The surface that this minibinder covers on the CMP domain of human SATB2 is largely made of loops, with some helix and strand. It mixes aromatic and aliphatic side chains with polar and charged ones.

Target sequence: GLMIPVFCVVEQLDGSLEYDNREEHAEFVLVRKDVLFSQLVETALLALGYSHSSAAQAQGIIKLGRWNPLPLSYVTDAPDATVADMLQDVYHVVTLKIQLQS

Starting binder, 92 residues: ESLTMAEIYANLMMFSIALRKAEAGDPNVDYYIFPGEDKQEMYESKLEDLNDIIEQIKEKIKNSEGEEKEEYKRLLKKAKKIRKRLKKLVNQ

Backbone model:
Amino acid sequence: GLMIPVFCVVEQLDGSLEYDNREEHAEFVLVRKDVLFSQLVETALLALGYSHSSAAQAQGIIKLGRWNPLPLSYVTDAPDATVADMLQDVYHVVTLKIQLQS
Amino acid sequence: ESLTMAEIYANLMMFSIALRKAEAGDPNVDYYIFPGEDKQEMYESKLEDLNDIIEQIKEKIKNSEGEEKEEYKRLLKKAKKIRKRLKKLVNQ
Repeated sequence: GLMIPVFCVVEQLDGSLEYDNREEHAEFVLVRKDVLFSQLVETALLALGYSHSSAAQAQGIIKLGRWNPLPLSYVTDAPDATVADMLQDVYHVVTLKIQLQS
Repeated sequence: ESLTMAEIYANLMMFSIALRKAEAGDPNVDYYIFPGEDKQEMYESKLEDLNDIIEQIKEKIKNSEGEEKEEYKRLLKKAKKIRKRLKKLVNQ
């Protein structure tokens, strides 16, 4: 098809030093295969109904099993890489963690 | 126990990312990608992990047919190329 389901966990980061008070929302998001990988986080947040402002400010982290989570920017340096280029073979075993700035 | 094809793809992707950063001398490689205090031990531990993955791919080739078998053969070739790169880091 034209879409890849991406498992997204959206969390609100709180700078408080008390206990970690994260709020998480986990959902599969259908993303068009031809979306640029660099636009993945913003595209996913807009599809989930977040404001354009929040979507533009968020940061993405990719997580796979026992590997340390990596900033999404580490996955590729290619500006023209698409979501399909990077995720077509791996989407059902990776998690995209999206950290909202507040 | 046994890795799925997608899990193999994802692990090879992570190895490729890690090797690209390590080969470039990225100062964050041991914090994010190969965490540990001793880079030589990190590389050797990851080489053991990759050897396990390669053996799993070989077993999957034996137990599959058609398109699935051909895909595992492509994965084996990719994994062996990654292993050559990792061995260079272990030996430097």

The binder's first helix runs across target residues Val93, Val90, Leu64, Trp67, Leu70 and Tyr74, while its second helix, the following loop and its third helix add contacts around Trp67 and Asn68. Every residue named here with a number below 50 is the binder's, and every one above 60 is the target's. Each trial mutates the best design so far, called the parent, and is compared with it. All structures and outcomes are computed predictions, untested by experiment.

What does Asn11Phe + Arg20Val do in the first helix?

Result: The pair is predicted to weaken binding greatly. Asn11 hydrogen-bonds to Trp67, whereas Phe11 only rests against it and Arg66. Arg20 hydrogen-bonds to the backbone of Tyr74 and Val75, whereas Val20 makes no lasting contact. Losing either polar anchor could explain the drop.

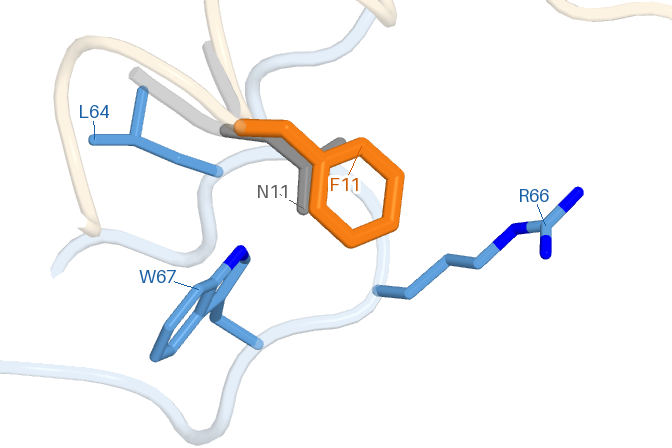
Asn11Phe is shown with the old side chain in gray, the new one in orange, and target Leu64, Arg66 and Trp67 in blue. These views use one predicted model apiece and draw its polar contacts as dashes; a bond that most other predictions lack is treated as absent in the text.

How does the second helix respond to Asn28Arg + Tyr31Ala + Tyr32Phe?

Result: Predicted binding is essentially unchanged, and the parent stays. Arg28 lies against Tyr74 and forms a salt bridge with Asp77. Ala31 keeps the backbone hydrogen bond to Asn68, and Phe32 settles on Trp67 and Leu70. Meanwhile Ile17 and Arg20 lose their hold on Tyr74, which may cancel the gains.

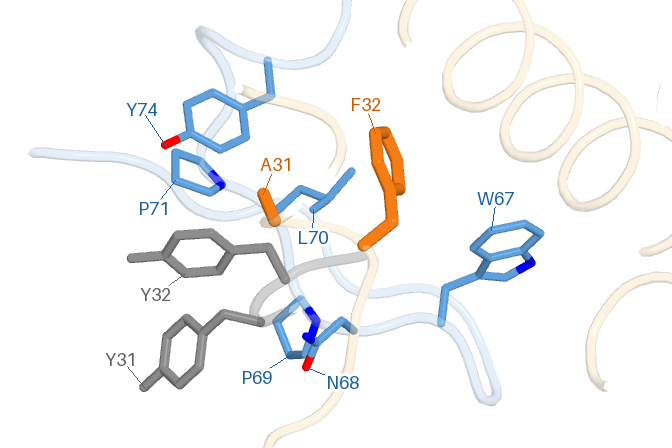
Tyr31Ala + Tyr32Phe is shown with target Trp67, Asn68, Leu70 and Tyr74.

What follows from Lys46Tyr + Asp49Gln in the third helix?

Result: Predicted binding is reduced. Position 46 touches Trp67 with either side chain, and position 49 stays off the target. The binder shifts, however, and Ala10 leaves Leu64 and Val90, so the cost may come from unseating the first helix.

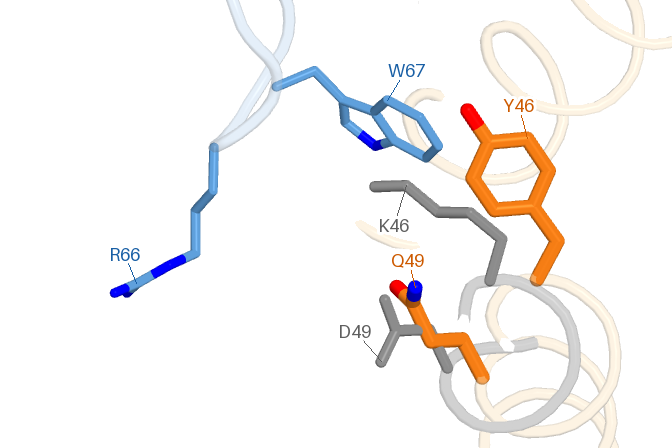
Lys46Tyr + Asp49Gln is shown with target Arg66 and Trp67.

What happens with Lys21Phe + Asn28Arg, in the first and second helices?

Result: The pair is predicted to strengthen binding, and this design becomes the parent. Phe21 takes over the lysine's contact with Tyr74, and Arg28 leans on the same tyrosine, which Asn28 only grazes. A phenyl ring and a flat guanidinium group both suit an aromatic partner, so either or both may contribute.

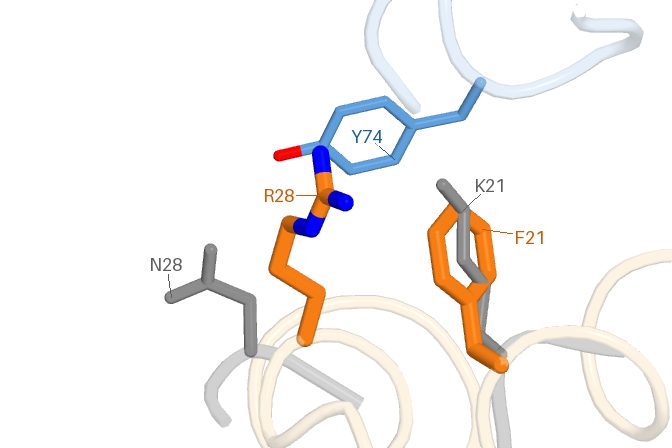
Lys21Phe + Asn28Arg is shown with target Tyr74.

How does Phe15Trp + Arg20Tyr + Arg28Tyr compare with this parent?

Result: It is expected to reduce affinity sharply. Trp15, in the first helix, stays on Trp67, and Tyr28 meets Leu70, Tyr74 and the backbone of Pro69. Tyr20 gives up the arginine's backbone hydrogen bonds. That loss echoes the first trial, although neither trial changes Arg20 alone.

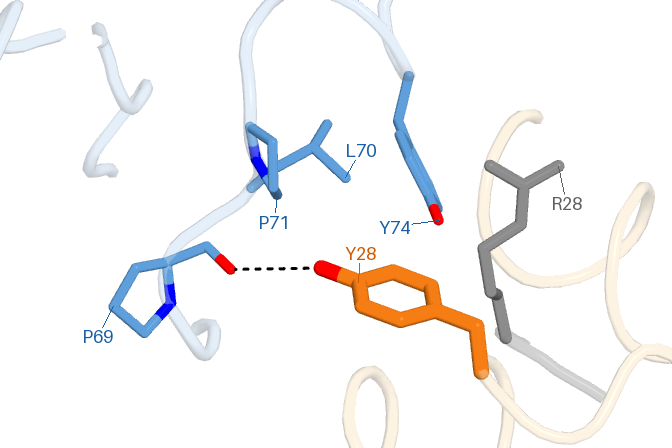
Arg28Tyr is shown with target Pro69, Leu70, Pro71 and Tyr74.

What does Tyr31Ala do by itself?

Result: Predicted binding is about the same, and the mutation is not kept. In this parent, neither tyrosine nor alanine at position 31 holds a contact with the target, so the ring appears dispensable.

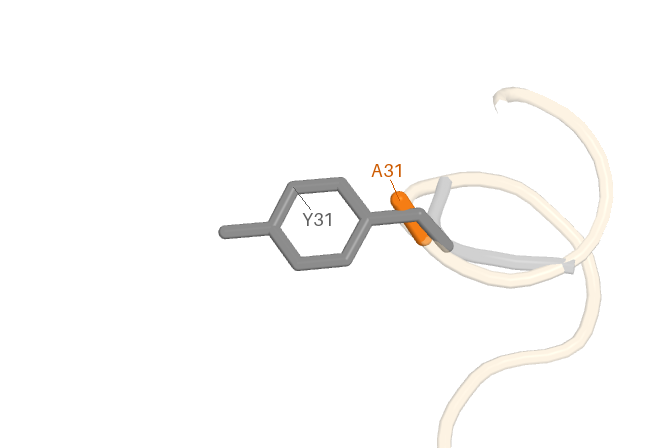
Tyr31Ala is shown with no target residue near enough to draw.

And Tyr32Phe + Ser45Lys?

Result: Predicted binding is effectively unchanged. Without its hydroxyl, the ring at position 32 moves from Pro71 and Tyr74 to Trp67 and Leu70, perhaps an even trade of nonpolar surfaces. Position 45, in the third helix, stays out of contact.

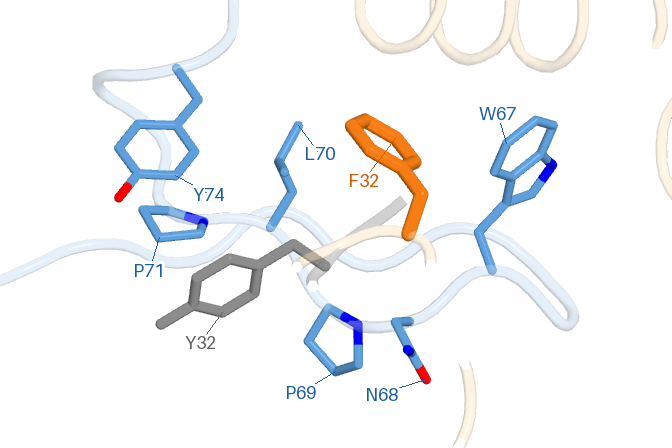
Tyr32Phe is shown with target Trp67, Leu70, Pro71 and Tyr74.

What comes of Met13Phe + Phe15Tyr + Ile33Met, in the first helix and the loop?

Result: The combination is predicted to diminish binding greatly. Phe13 keeps Leu64 and exchanges Met86 for Val90, while positions 15 and 33 both let go of Trp67. The binder shifts, and Asn11 loses its hydrogen bond to that tryptophan. A looser grip on Trp67 is a plausible cause.

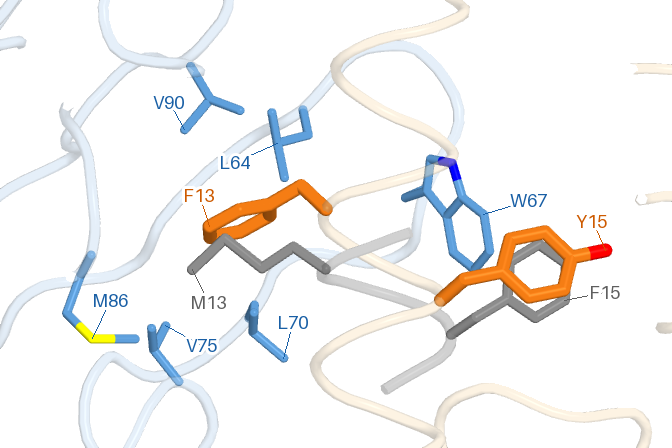
Met13Phe + Phe15Tyr is shown with target Leu64, Trp67, Met86 and Val90.

How does Tyr9Lys + Phe15Tyr + Glu48Asp fare?

Result: It is predicted to weaken binding. Lys9, in the first helix, adds a salt bridge to the existing contact with Asp89. Tyr15 remains on Trp67, and position 48 stays off the target. Elsewhere Met14 leaves Leu64 and Arg20 loses its bond to Val75, losses that may outweigh the new charge pair.

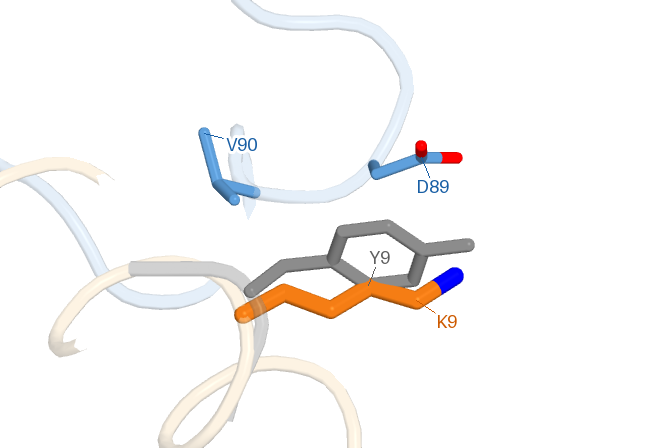
Tyr9Lys is shown with target Asp89 and Val90.

What is the effect of Asn11Tyr alone?

Result: Predicted binding is probably reduced. The ring lies against Trp67 but lacks the asparagine's hydrogen bond, and new contacts between the binder's N-terminal end and Arg66 do not seem to compensate. Together with Phe11, this suggests that the hydrogen bond is worth more here than aromatic bulk.

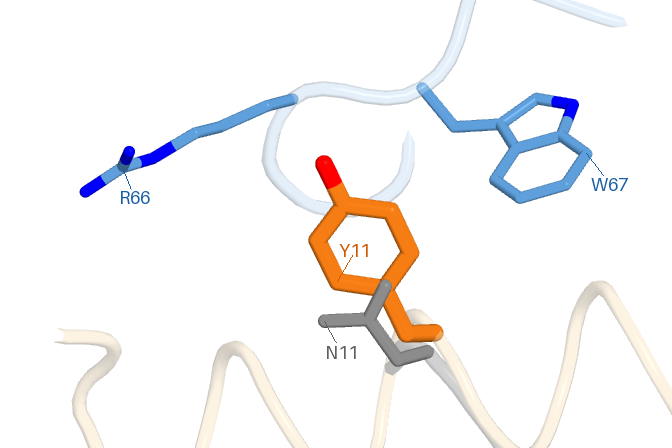
Asn11Tyr is shown with target Arg66 and Trp67.

Where does Glu7His + Tyr32Leu + Phe34Ser lead?

Result: Predicted binding is roughly unchanged. His7, in the first helix, sits more firmly on Val93, while Leu32 only brushes the target. In the loop, Ser34 replaces a ring contact with Trp67 by a hydrogen bond to Asn68. The gains and losses appear to balance.

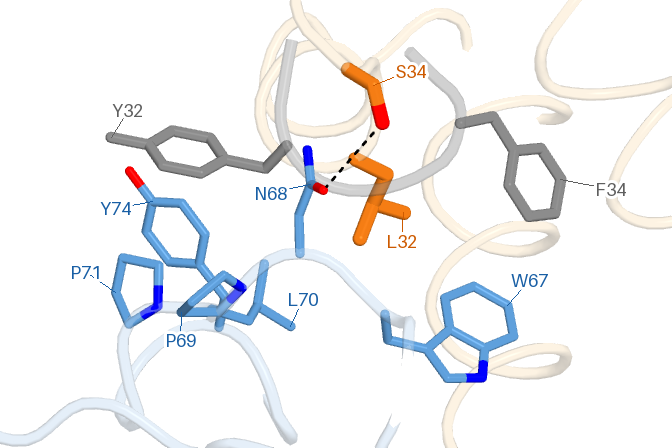
Tyr32Leu + Phe34Ser is shown with target Trp67, Asn68, Pro71 and Tyr74.

What about Arg28Met + Phe34Asp?

Result: The pair is expected to reduce affinity greatly. Met28 still touches Tyr74 but carries no positive charge, and Tyr32 comes away from Pro71 and Tyr74. Asp34 leaves Trp67 and, unlike serine, finds no other partner. Since the Ser34 variant holds level, losing that ring is unlikely to be the whole explanation.

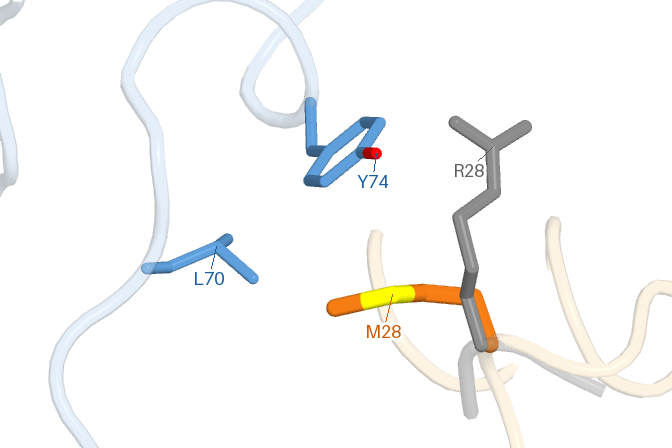
Arg28Met is shown with target Leu70 and Tyr74.

How does the interface take Ile17Trp + Arg28Tyr?

Result: Predicted binding is much reduced. In the first helix, Ile17 touches Val75, whereas Trp17 also reaches Leu70 and Met86 and hydrogen-bonds to the Val75 backbone. Tyr28 stays on Tyr74. These contacts do not explain the drop, though crowding by the indole or the loss of Arg28 might.

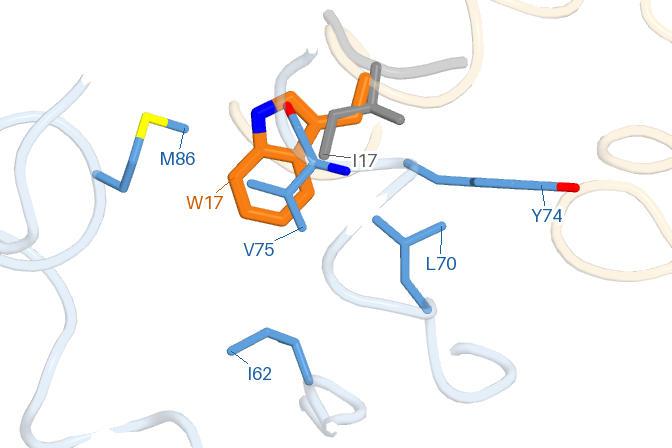
Ile17Trp is shown with target Leu70, Tyr74, Val75 and Met86.

What happens when Tyr9Lys + Tyr31Ala + Tyr32Phe come together?

Result: They are predicted to boost binding, and all three pass into the new parent. Lys9 stays against Asp89, here without a salt bridge. Ala31 gains Tyr74 and a backbone hydrogen bond to Asn68, Phe32 moves onto Trp67 and Leu70, and Arg28 pairs with Asp77. Each mutation appears earlier in a variant with no gain, so the benefit seems to depend on context, perhaps through a better seated second helix.

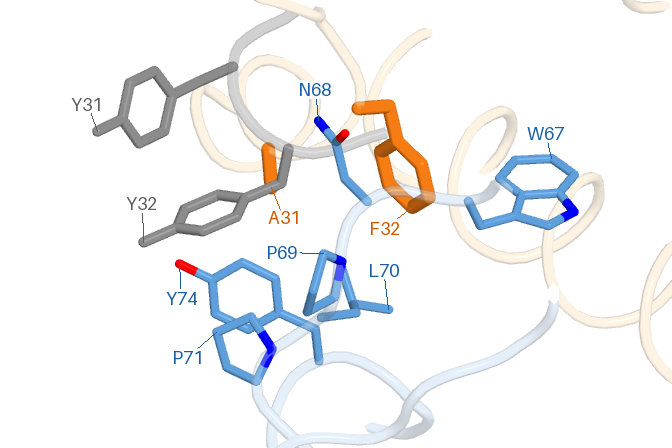
Tyr31Ala + Tyr32Phe is shown with target Trp67, Asn68, Leu70, Pro71 and Tyr74.

What does Glu1Gln + Asn11Glu + Phe15Tyr do to this parent?

Result: Predicted binding is about the same, so the parent stays. Glu11 keeps the hydrogen bond to Trp67 and adds a salt bridge to Arg66 and a hydrogen bond to its backbone. Tyr15 stays on Trp67, and Gln1 only skims Arg66. The cost of stripping water from a carboxylate may offset the added bonds.

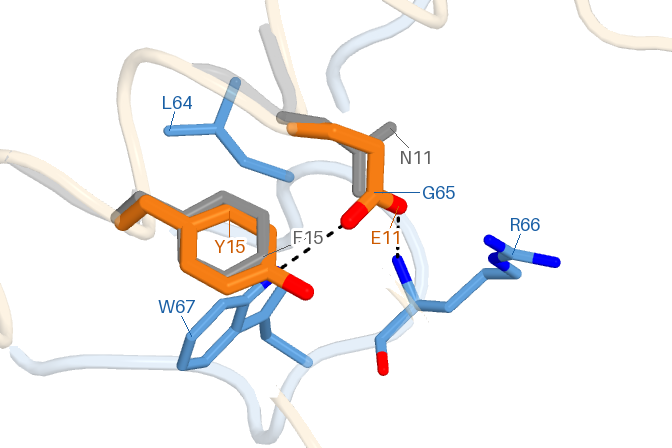
Asn11Glu + Phe15Tyr is shown with target Gly65, Arg66 and Trp67.

How does Phe21Val + Ala31Lys turn out?

Result: It is predicted to weaken binding severely. Val21 no longer reaches Tyr74, and Lys31 loses both that tyrosine and the backbone bond to Asn68. Arg28 also parts from Tyr74 and Asp77. The cluster around Tyr74 seems to unravel, and either mutation could be responsible.

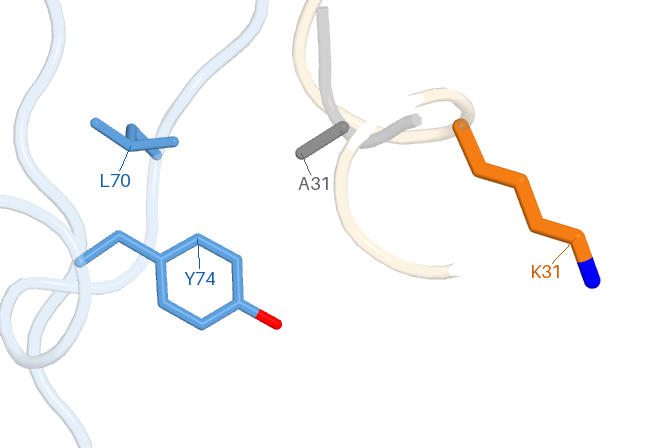
Ala31Lys is shown with target Leu70 and Tyr74.

What changes with Met13Tyr + Phe34Leu?

Result: The pair is predicted to diminish binding. Tyr13 keeps Val90 and hydrogen-bonds to the backbone of Met86, while Leu34 all but loses Asn68. Ala6 and Glu7 leave Val93, and Lys9 leaves Asp89, suggesting that the rigid ring displaces the beginning of the first helix.

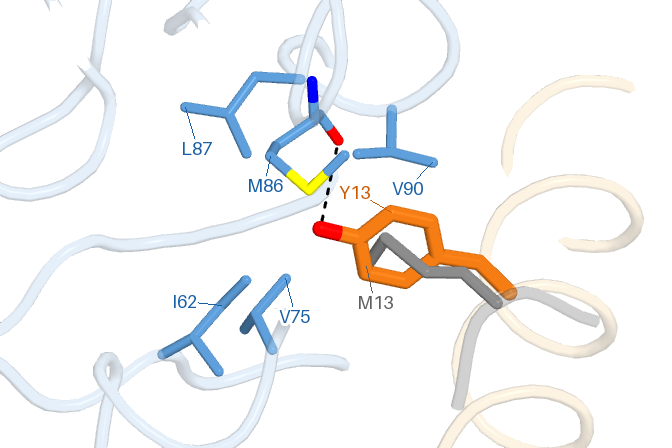
Met13Tyr is shown with target Val75, Met86, Leu87 and Val90.

What does Met14Trp do in the middle of the first helix?

Result: It is expected to enhance affinity slightly, and it is kept. Met14 touches Trp67 and Leu70, whereas Trp14 spreads over Ile62, Leu64, Trp67 and Val94. The broad indole probably covers this hydrophobic patch more fully, though it gives up Leu70, and Met13 loses Val90.

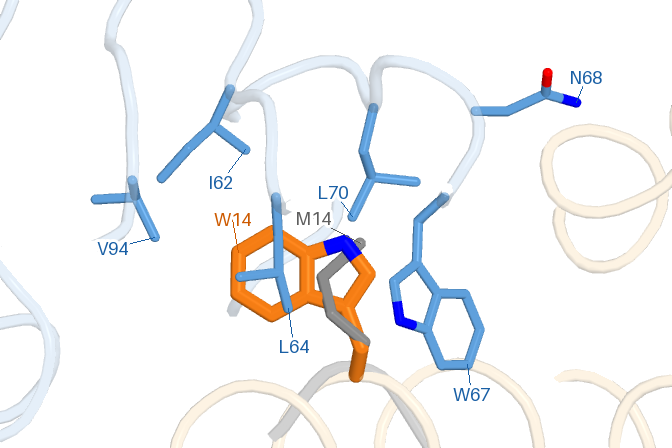
Met14Trp is shown with target Ile62, Leu64, Trp67, Leu70 and Val94.

The best design overall carries Tyr9Lys + Met14Trp + Lys21Phe + Asn28Arg + Tyr31Ala + Tyr32Phe, and its predicted binding is greatly improved over the start.

Final sequence: ESLTMAEIKANLMWFSIALRFAEAGDPRVDAFIFPGEDKQEMYESKLEDLNDIIEQIKEKIKNSEGEEKEEYKRLLKKAKKIRKRLKKLVNQ

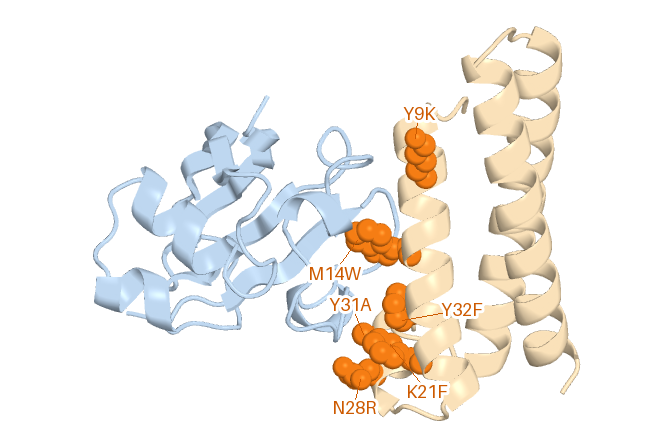
The final complex is shown with the target in pale blue, the binder in pale orange, and the side chains that differ from the start as orange spheres.

The predictions favor a binder that encloses two target aromatics, Trp67 and Tyr74. Around Trp67, they favor a hydrogen-bonding asparagine or glutamate at position 11, with nonpolar support from Phe15 and Phe32. Tryptophan at position 14 adds a little by reaching the target's Ile62 and Leu64. Around Tyr74, they favor an aromatic ring at 21, a small side chain at 31 and an arginine at 28 that can also pair with Asp77, while Arg20 holds the neighboring target backbone.

Along the first helix, the favored design keeps a small Ala10, a flexible Met13 and an aliphatic Ile17 against hydrophobic surface, with Lys9 beside Asp89. The predictions disfavor variants with rings at 11, 13, 17 or 46, replacements of Arg20 or Arg28, valine at 21 together with lysine at 31, or aspartate at 34. Most of these mutations are tested alongside others, so their individual costs remain uncertain.